How does a small protein grip a surface where greasy side chains lie right beside charged ones? It has to cover a phenylalanine, a valine and a tryptophan without leaving the neighboring arginines and carboxylates short of partners. That is the problem posed by our target, a RelE/ParE family toxin from a type II toxin-antitoxin system of Streptomycetaceae.

Here is the target: MSYRVQYTNQAEDGLKPLSAAQIRTFKNAVDSSIGRDPYSSGSSQVGNDRDRREATVSGVFVRYTVSAGVLVVTVTRTVAW

And here is the starting minibinder, 71 residues long: DRRRRIRRKLRQLIAQGREIENNTNEDVTPAYTFVVVARLRIFLRRYGFLLSDRTRRELMRLLRKAERKLA

Co-folded model of the target and the binder:
């Protein structure tokens, strides 16, 4: 696992429609996808900043930033249903 | 409990719809707008009958505006 994934309070709030089990499944999927390669083709950059990215993981919209210098991904927004 | 989750979803959708309407955040992308539109449609279909007329009309208004931005 190359990147450590952390979540802001706003991102955690977006996950609250999900059950605890669904949240665990989602976070594991983020670790194994975005965490392994935050720049993969399954994600898109926001505007002109390649380190501000968005993707869909397990049906959940994810907005995140990449701090490559310290190998951290920060999930800043989620939209679950 | 179930009522608390529904109220939380409602508050989130209103905030997200207003964010899209006001275009005040660079983070209002087509992908984000698409997801919020999908959630607004599902929420109104599933829980619209539980809402006051005022709240339902506000959600419908926000939905129509967000749909226009996708077109």
């Amino acid at each position: 696992m190359s990147y450590r994934v952390q979540y802001t309070n706003q991102a955690e709030d977006g996950l609250k429609p999900l059950s605890a089990a669904q949240i665990r499944t989602f976070k594991n999927a983020v670790d194994s996808s975005i965490g392994r390669d935050p720049y993969s083709s399954g994600s898109s950059q926001v505007g002109n900043d390649r380190d501000r990215r968005e993707a869909t993981v397990s049906g959940v919209f994810v907005r995140y930033t990449v701090s490559a210098g310290v190998l951290v991904v920060t999930v800043t927004r989620t939209v679950a249903w | 409990d179930r009522r608390r989750r529904i109220r939380r979803k409602l508050r989130q959708l209103i905030a997200q719809g207003r964010e899209i309407e006001n275009n005040t955040n660079e983070d209002v992308t087509p992908a984000y707008t698409f997801v919020v539109v999908a959630r607004l449609r599902i929420f109104l279909r599933r829980y619209g009958f539980l809402l006051s007329d005022r709240t339902r009309r506000e959600l419908m208004r926000l939905l129509r505006k967000a749909e226009r931005k996708l077109a």

Every structure and outcome that follows is a computed prediction, untested by experiment.

At the start, the binder's first helix runs past the target's Asp13, Lys16 and Pro17. A loop meets the target's Arg52, Glu54 and Arg63, and the second helix covers its Phe61, Val79 and Trp81. Each design alters the running best, and residues belong to the binder unless I assign them to the target.

We begin with alanine in place of Arg8, which rests on target Lys16, and leucine in place of Ala38, which grazes target Trp81. Predicted binding is about unchanged, so we keep the starting design. Ala8 loses its contact while Leu38 settles against the tryptophan, perhaps an even trade.

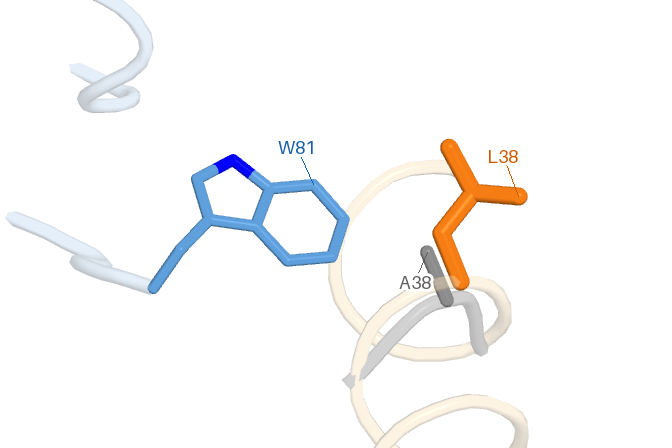
Leucine in place of Ala38 beside target Trp81, with the old side chain gray, the new one orange and the target blue. Throughout, dashed lines are the polar contacts of just the one model drawn; only those that persist from model to model count as bonds in the text.

Next comes aspartate in place of Asn25, which has no steady partner, and leucine in place of Thr29, which hydrogen-bonds to target Glu54. The result is a large predicted loss. No reliable binding arrangement emerges, possibly because leucine cannot offer the carboxylate a hydroxyl.

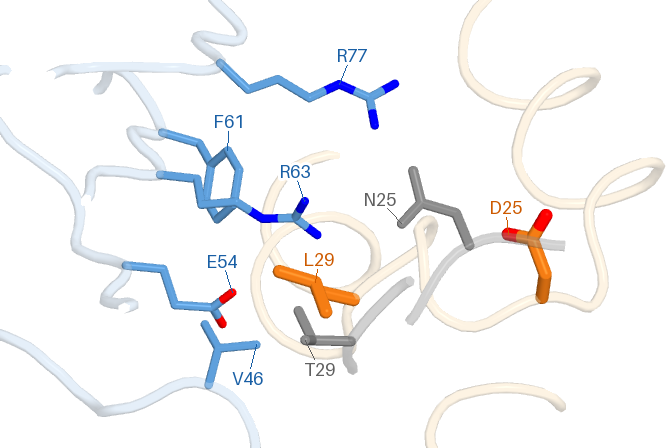
Leucine in place of Thr29 and aspartate in place of Asn25, with target Glu54, Phe61 and Arg63.

What about arginine in place of that same Thr29, with tyrosine in place of Gln16, which brushes target Val79? This is predicted to destabilize the complex severely. The binder's position becomes uncertain. Both replacements for threonine are bulkier, so space may be tight there, though neither is tested alone.

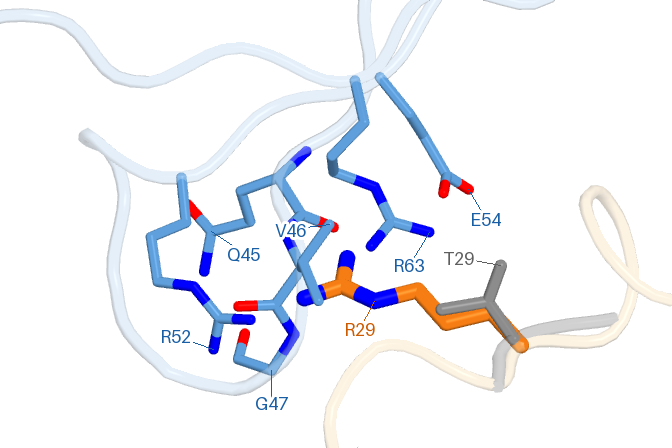
Arginine in place of Thr29, laid onto the earlier design's pose, near target Arg52, Glu54 and Arg63.

Now take phenylalanine in place of Tyr32 and alanine in place of Val35. Both old residues lie against target Phe61 and Val79, and the tyrosine also hydrogen-bonds to target Arg77. We get a predicted gain and a new running best. Phe32 keeps the ring's packing without the hydrogen bond, Ala35 also reaches target Trp81, and Ala31 now meets target Phe61. Trimming these side chains may let the helix sit closer.

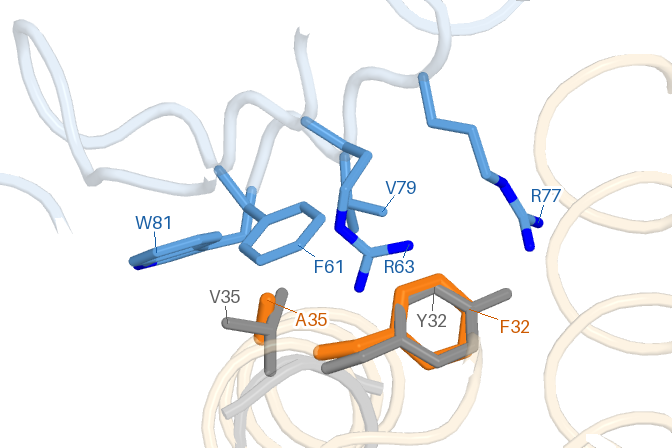
Phenylalanine in place of Tyr32 and alanine in place of Val35, with target Phe61, Arg77, Val79 and Trp81.

The next design puts arginine in place of Gln12, which hydrogen-bonds to the backbone of target Asp13, and threonine in place of Glu19, which pairs with target Arg77. It adds valine in place of Ala31 and tyrosine in place of Phe32, both on target Phe61. Together they are predicted to diminish binding sharply. The binder cannot be placed with confidence; a lost salt bridge and crowding at position 31 are both plausible causes.

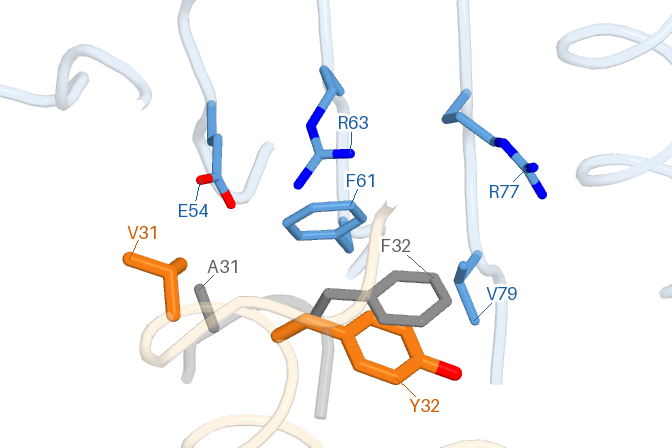
Tyrosine in place of Phe32 and valine in place of Ala31, with target Glu54, Phe61 and Arg77.

Suppose we have methionine in place of both Gln12 and Glu19, isoleucine in place of Gln16, which skims target residues 77 to 79, and leucine in place of Glu26, which touches target Val46 and pairs with target Arg52. The predicted loss is large. There is no dependable structure to inspect, but removing two carboxylates that face arginines is probably costly.

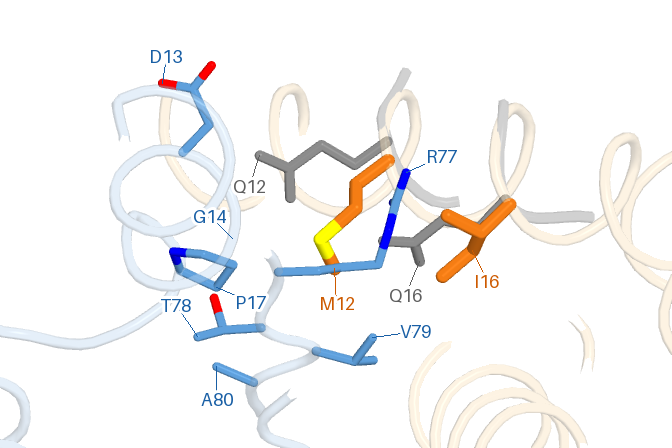
Methionine in place of Gln12 and isoleucine in place of Gln16, with target Asp13, Pro17, Arg77 and Val79.

Then we have valine in place of Ala31, on target Phe61, and lysine in place of Val36, at the edge of target Val79. This pair is predicted to destabilize the complex greatly. Again the arrangement is unresolved. Valine may crowd the ring, or lysine may bring charge onto a nonpolar patch.

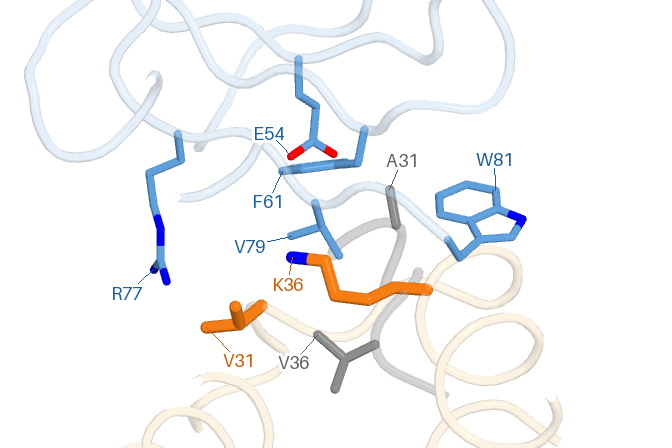
Valine in place of Ala31 and lysine in place of Val36, laid onto the earlier design's pose, with target Phe61, Val79 and Trp81.

Consider alanine in place of Lys9, which lies on target Pro17, and aspartate in place of Gln16, just within reach of target Arg77. With them come leucine in place of Ile14 and glycine in place of Asn23, neither in steady contact. This design is predicted to boost binding greatly and becomes the running best. Asp16 forms a salt bridge with target Arg77, while position 9 loses its contact and Gln12 its hydrogen bond. The new charge pair is the likeliest explanation, though the four substitutions cannot be separated.

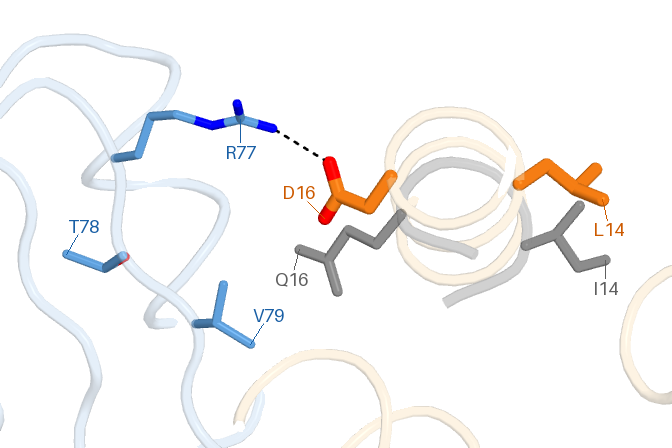
Aspartate in place of Gln16 and leucine in place of Ile14, with target Arg77, Thr78 and Val79.

Arg8 now pairs with target Asp13, close to the like charge of target Lys16, and Arg39 leans on target Pro17 and Trp81. Asparagine in place of Arg8 and glutamine in place of Arg39 give a large predicted loss. Asn8 has no lasting contact, while Gln39 touches target Val79 and Trp81 and hydrogen-bonds to the backbone of target Ala80. The missing salt bridge may account for part of the cost.

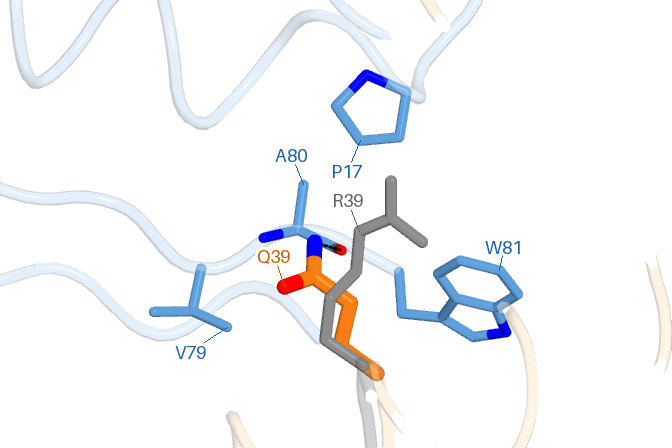
Glutamine in place of Arg39, with target Pro17, Val79, Ala80 and Trp81.

Asparagine in place of Arg8 appears again, now with valine in place of Lys65, which sits off the interface in the third helix. This is predicted to diminish binding, though less severely. Asn8 touches target Lys16 but makes no salt bridge. The comparison hints that Gln39 adds to the previous design's loss.

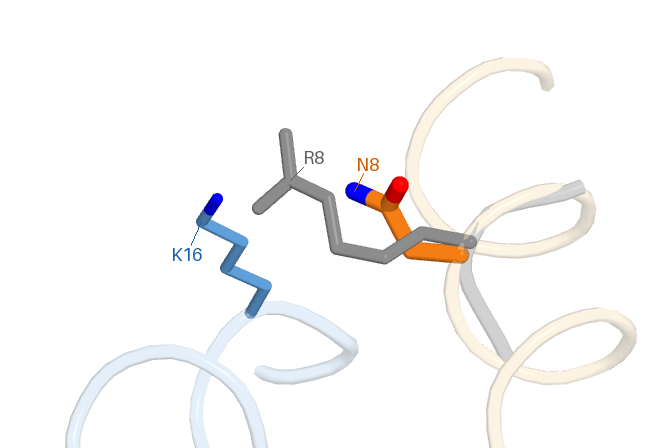
Asparagine in place of Arg8 beside target Lys16, with the old binder laid onto the new pose.

Another design combines asparagine in place of Arg8 with leucine in place of Gln12, which rests on target Asp13. It also has lysine in place of Ala38 and arginine in place of Ile42, both on target Trp81. The combination is predicted to stabilize the complex, and all four carry forward. Leu12 spreads across target Asp13, Gly14 and Pro17, and Arg5 gains a hold on target Pro17, Leu18 and Ser19. Asn8 touches target Lys16, and Arg42 stays on the tryptophan, which Lys38 and Ala35 leave. Better packing along the first helix may outweigh the lost contacts.

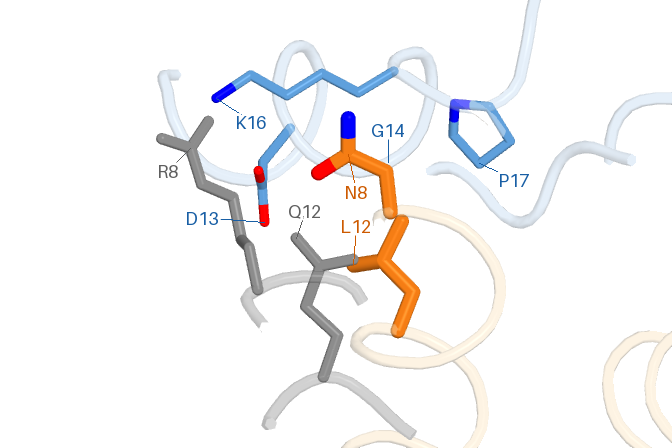
Leucine in place of Gln12 and asparagine in place of Arg8, with target Asp13, Gly14, Lys16 and Pro17.

Isoleucine in place of Leu40 and alanine in place of Arg41 alter two residues without steady target partners. Predicted binding holds about level, and the running best stands. Neither new residue engages the target, which probably explains the indifference.

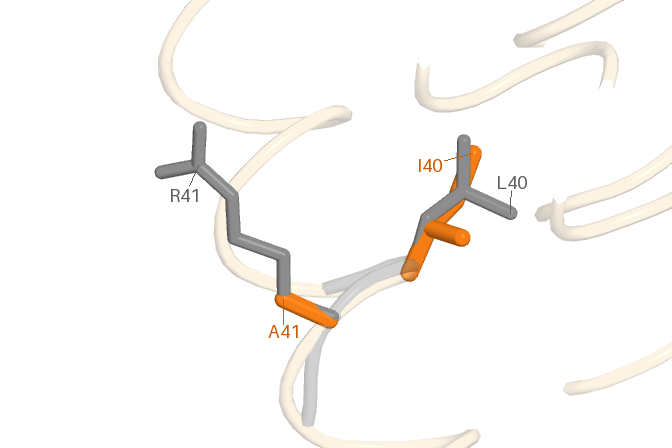
Isoleucine in place of Leu40 and alanine in place of Arg41, with no target residue near enough to draw.

Now put glutamate in place of Asp27, which pairs with target Arg52 and Arg63, and leucine in place of Arg39, which hydrogen-bonds to the backbone of target Gly59 and Trp81. Add histidine in place of Asn8, on target Lys16, and valine in place of Leu51, off the interface. The prediction hardly moves, and none is kept. Glu27 loses both salt bridges but retains a backbone hydrogen bond to target Arg63. Leu39 covers target Val79, Ala80 and Trp81, and His8 adds target Pro17, so packing may compensate.

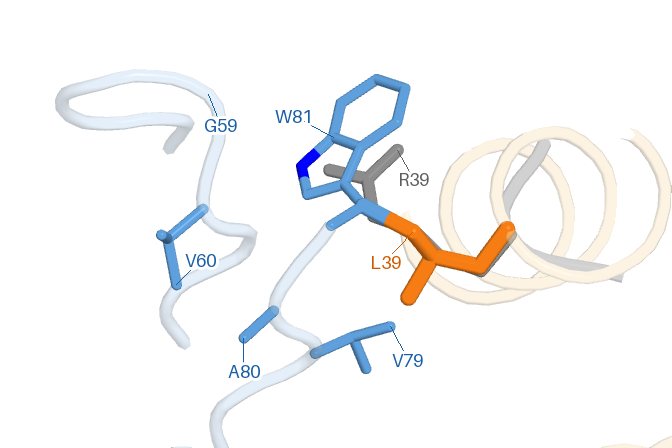
Leucine in place of Arg39, with target Gly59, Val79, Ala80 and Trp81.

Next are threonine in place of Arg5, which lies along target residues 17 to 19, and serine in place of Arg11, which now pairs with target Asp13. Over target Phe61, we have aspartate in place of Ala31 and tyrosine in place of Ala35. A large predicted loss follows. Thr5 holds only target Pro17, Ser11 loses contact, and Asp31 sits near the like charge of target Glu54. Repulsion and the broken salt bridge are likely contributors, even though Tyr35 adds a contact with target Val60.

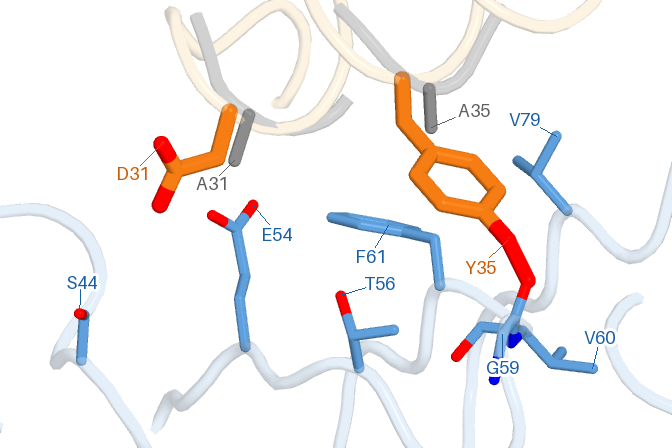
Tyrosine in place of Ala35 and aspartate in place of Ala31, with target Glu54, Val60, Phe61 and Val79.

What happens with glutamine in place of both Arg11 and Leu12, the partners of target Asp13, plus methionine in place of Asn8, on target Lys16, and threonine in place of Ala31, on target Phe61? This is predicted to diminish binding steeply. Met8 keeps its contact, Gln12 hydrogen-bonds to the backbone of target Asp13, and Thr31 to target Glu54. But Gln11 and Arg5 disengage, and the new hydrogen bonds apparently cannot make up for that.

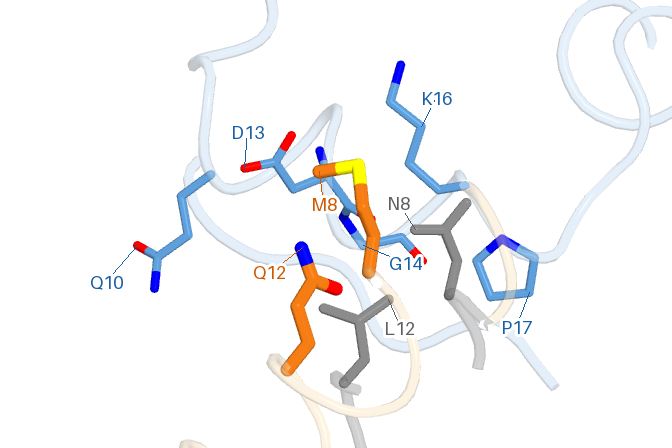
Glutamine in place of Leu12 and methionine in place of Asn8, with target Asp13, Gly14, Lys16 and Pro17.

Take lysine in place of Asp16 and glutamine in place of Asp27, both paired with target arginines, along with tyrosine in place of Asn8, on target Lys16, and phenylalanine in place of Arg46, on target Trp81. These are predicted to destabilize the complex heavily. Tyr8 keeps its contact, Phe46 does not, and positions 11, 16 and 27 lose their salt bridges. Since losing those at 27 is tolerated in the glutamate design, suspicion falls more on the new lysine, which faces the positive charge of target Arg77.

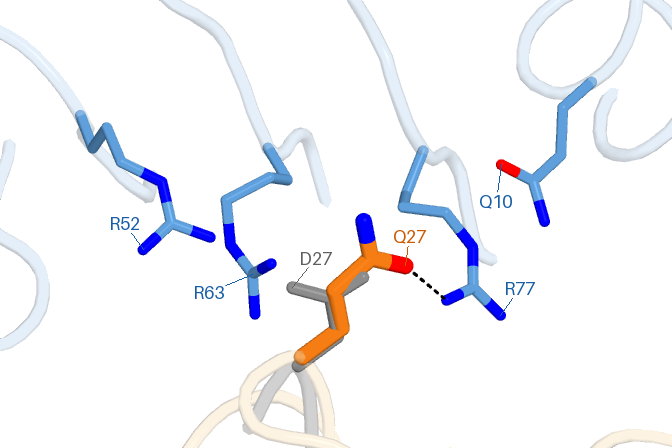
Glutamine in place of Asp27, with target Arg52, Arg63 and Arg77.

On the third helix, arginine in place of Glu67 and valine in place of Lys69 replace residues with no steady hold on the target. The outcome is a predicted loss. The new residues make no steady contact either, so the interface does not explain it.

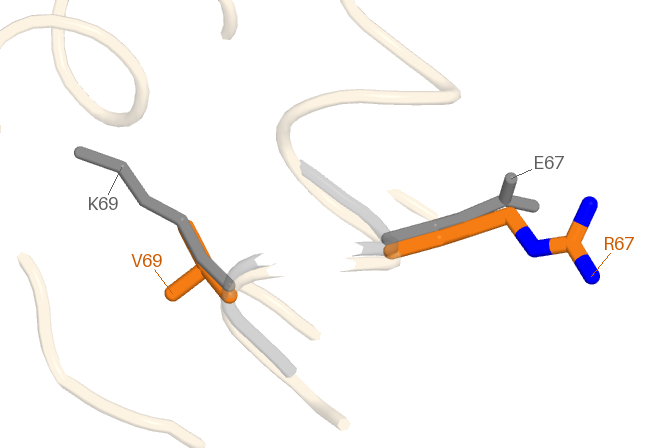
Arginine in place of Glu67 and valine in place of Lys69, with no target residue close enough to show.

The overall best is therefore the design that introduces Asn8, Leu12, Lys38 and Arg42, on top of Phe32, Ala35, Ala9, Leu14, Asp16 and Gly23. It represents a large predicted gain over the start, and its interface is modelled with confidence.

Here is its sequence: DRRRRIRNALRLLLADGREIENGTNEDVTPAFTFAVVKRLRRFLRRYGFLLSDRTRRELMRLLRKAERKLA

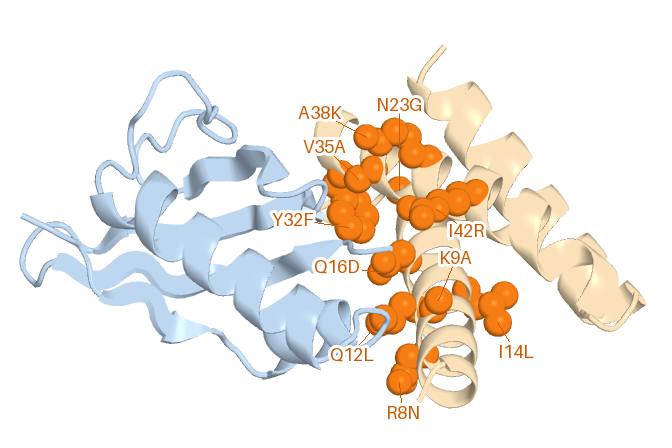
The whole final complex, with the target pale blue, the binder pale orange and side chains that differ from the start as orange spheres.

So what does this target want? Because substitutions come in groups, each preference is an inference. The predictions favor a close nonpolar fit over the target's Phe61 and Val79, with Phe32 flanked by small alanines at 31 and 35. They favor carboxylates at 16 and 19 facing target Arg77, and a polar loop in which Asp27 meets target Arg52 and Arg63 while Thr29 meets target Glu54.

On the first helix, they favor Arg11 against target Asp13, with Leu12 and Arg5 packed around target Pro17. Long or aromatic side chains at 39, 42, 43, 46 and 47 surround target Trp81 in the best model. The things to avoid, by these predictions, are bulk at 29, anything larger than alanine at 31, stripping charge from 11 or 19, and placing like charges against the target's Glu54 or Arg77.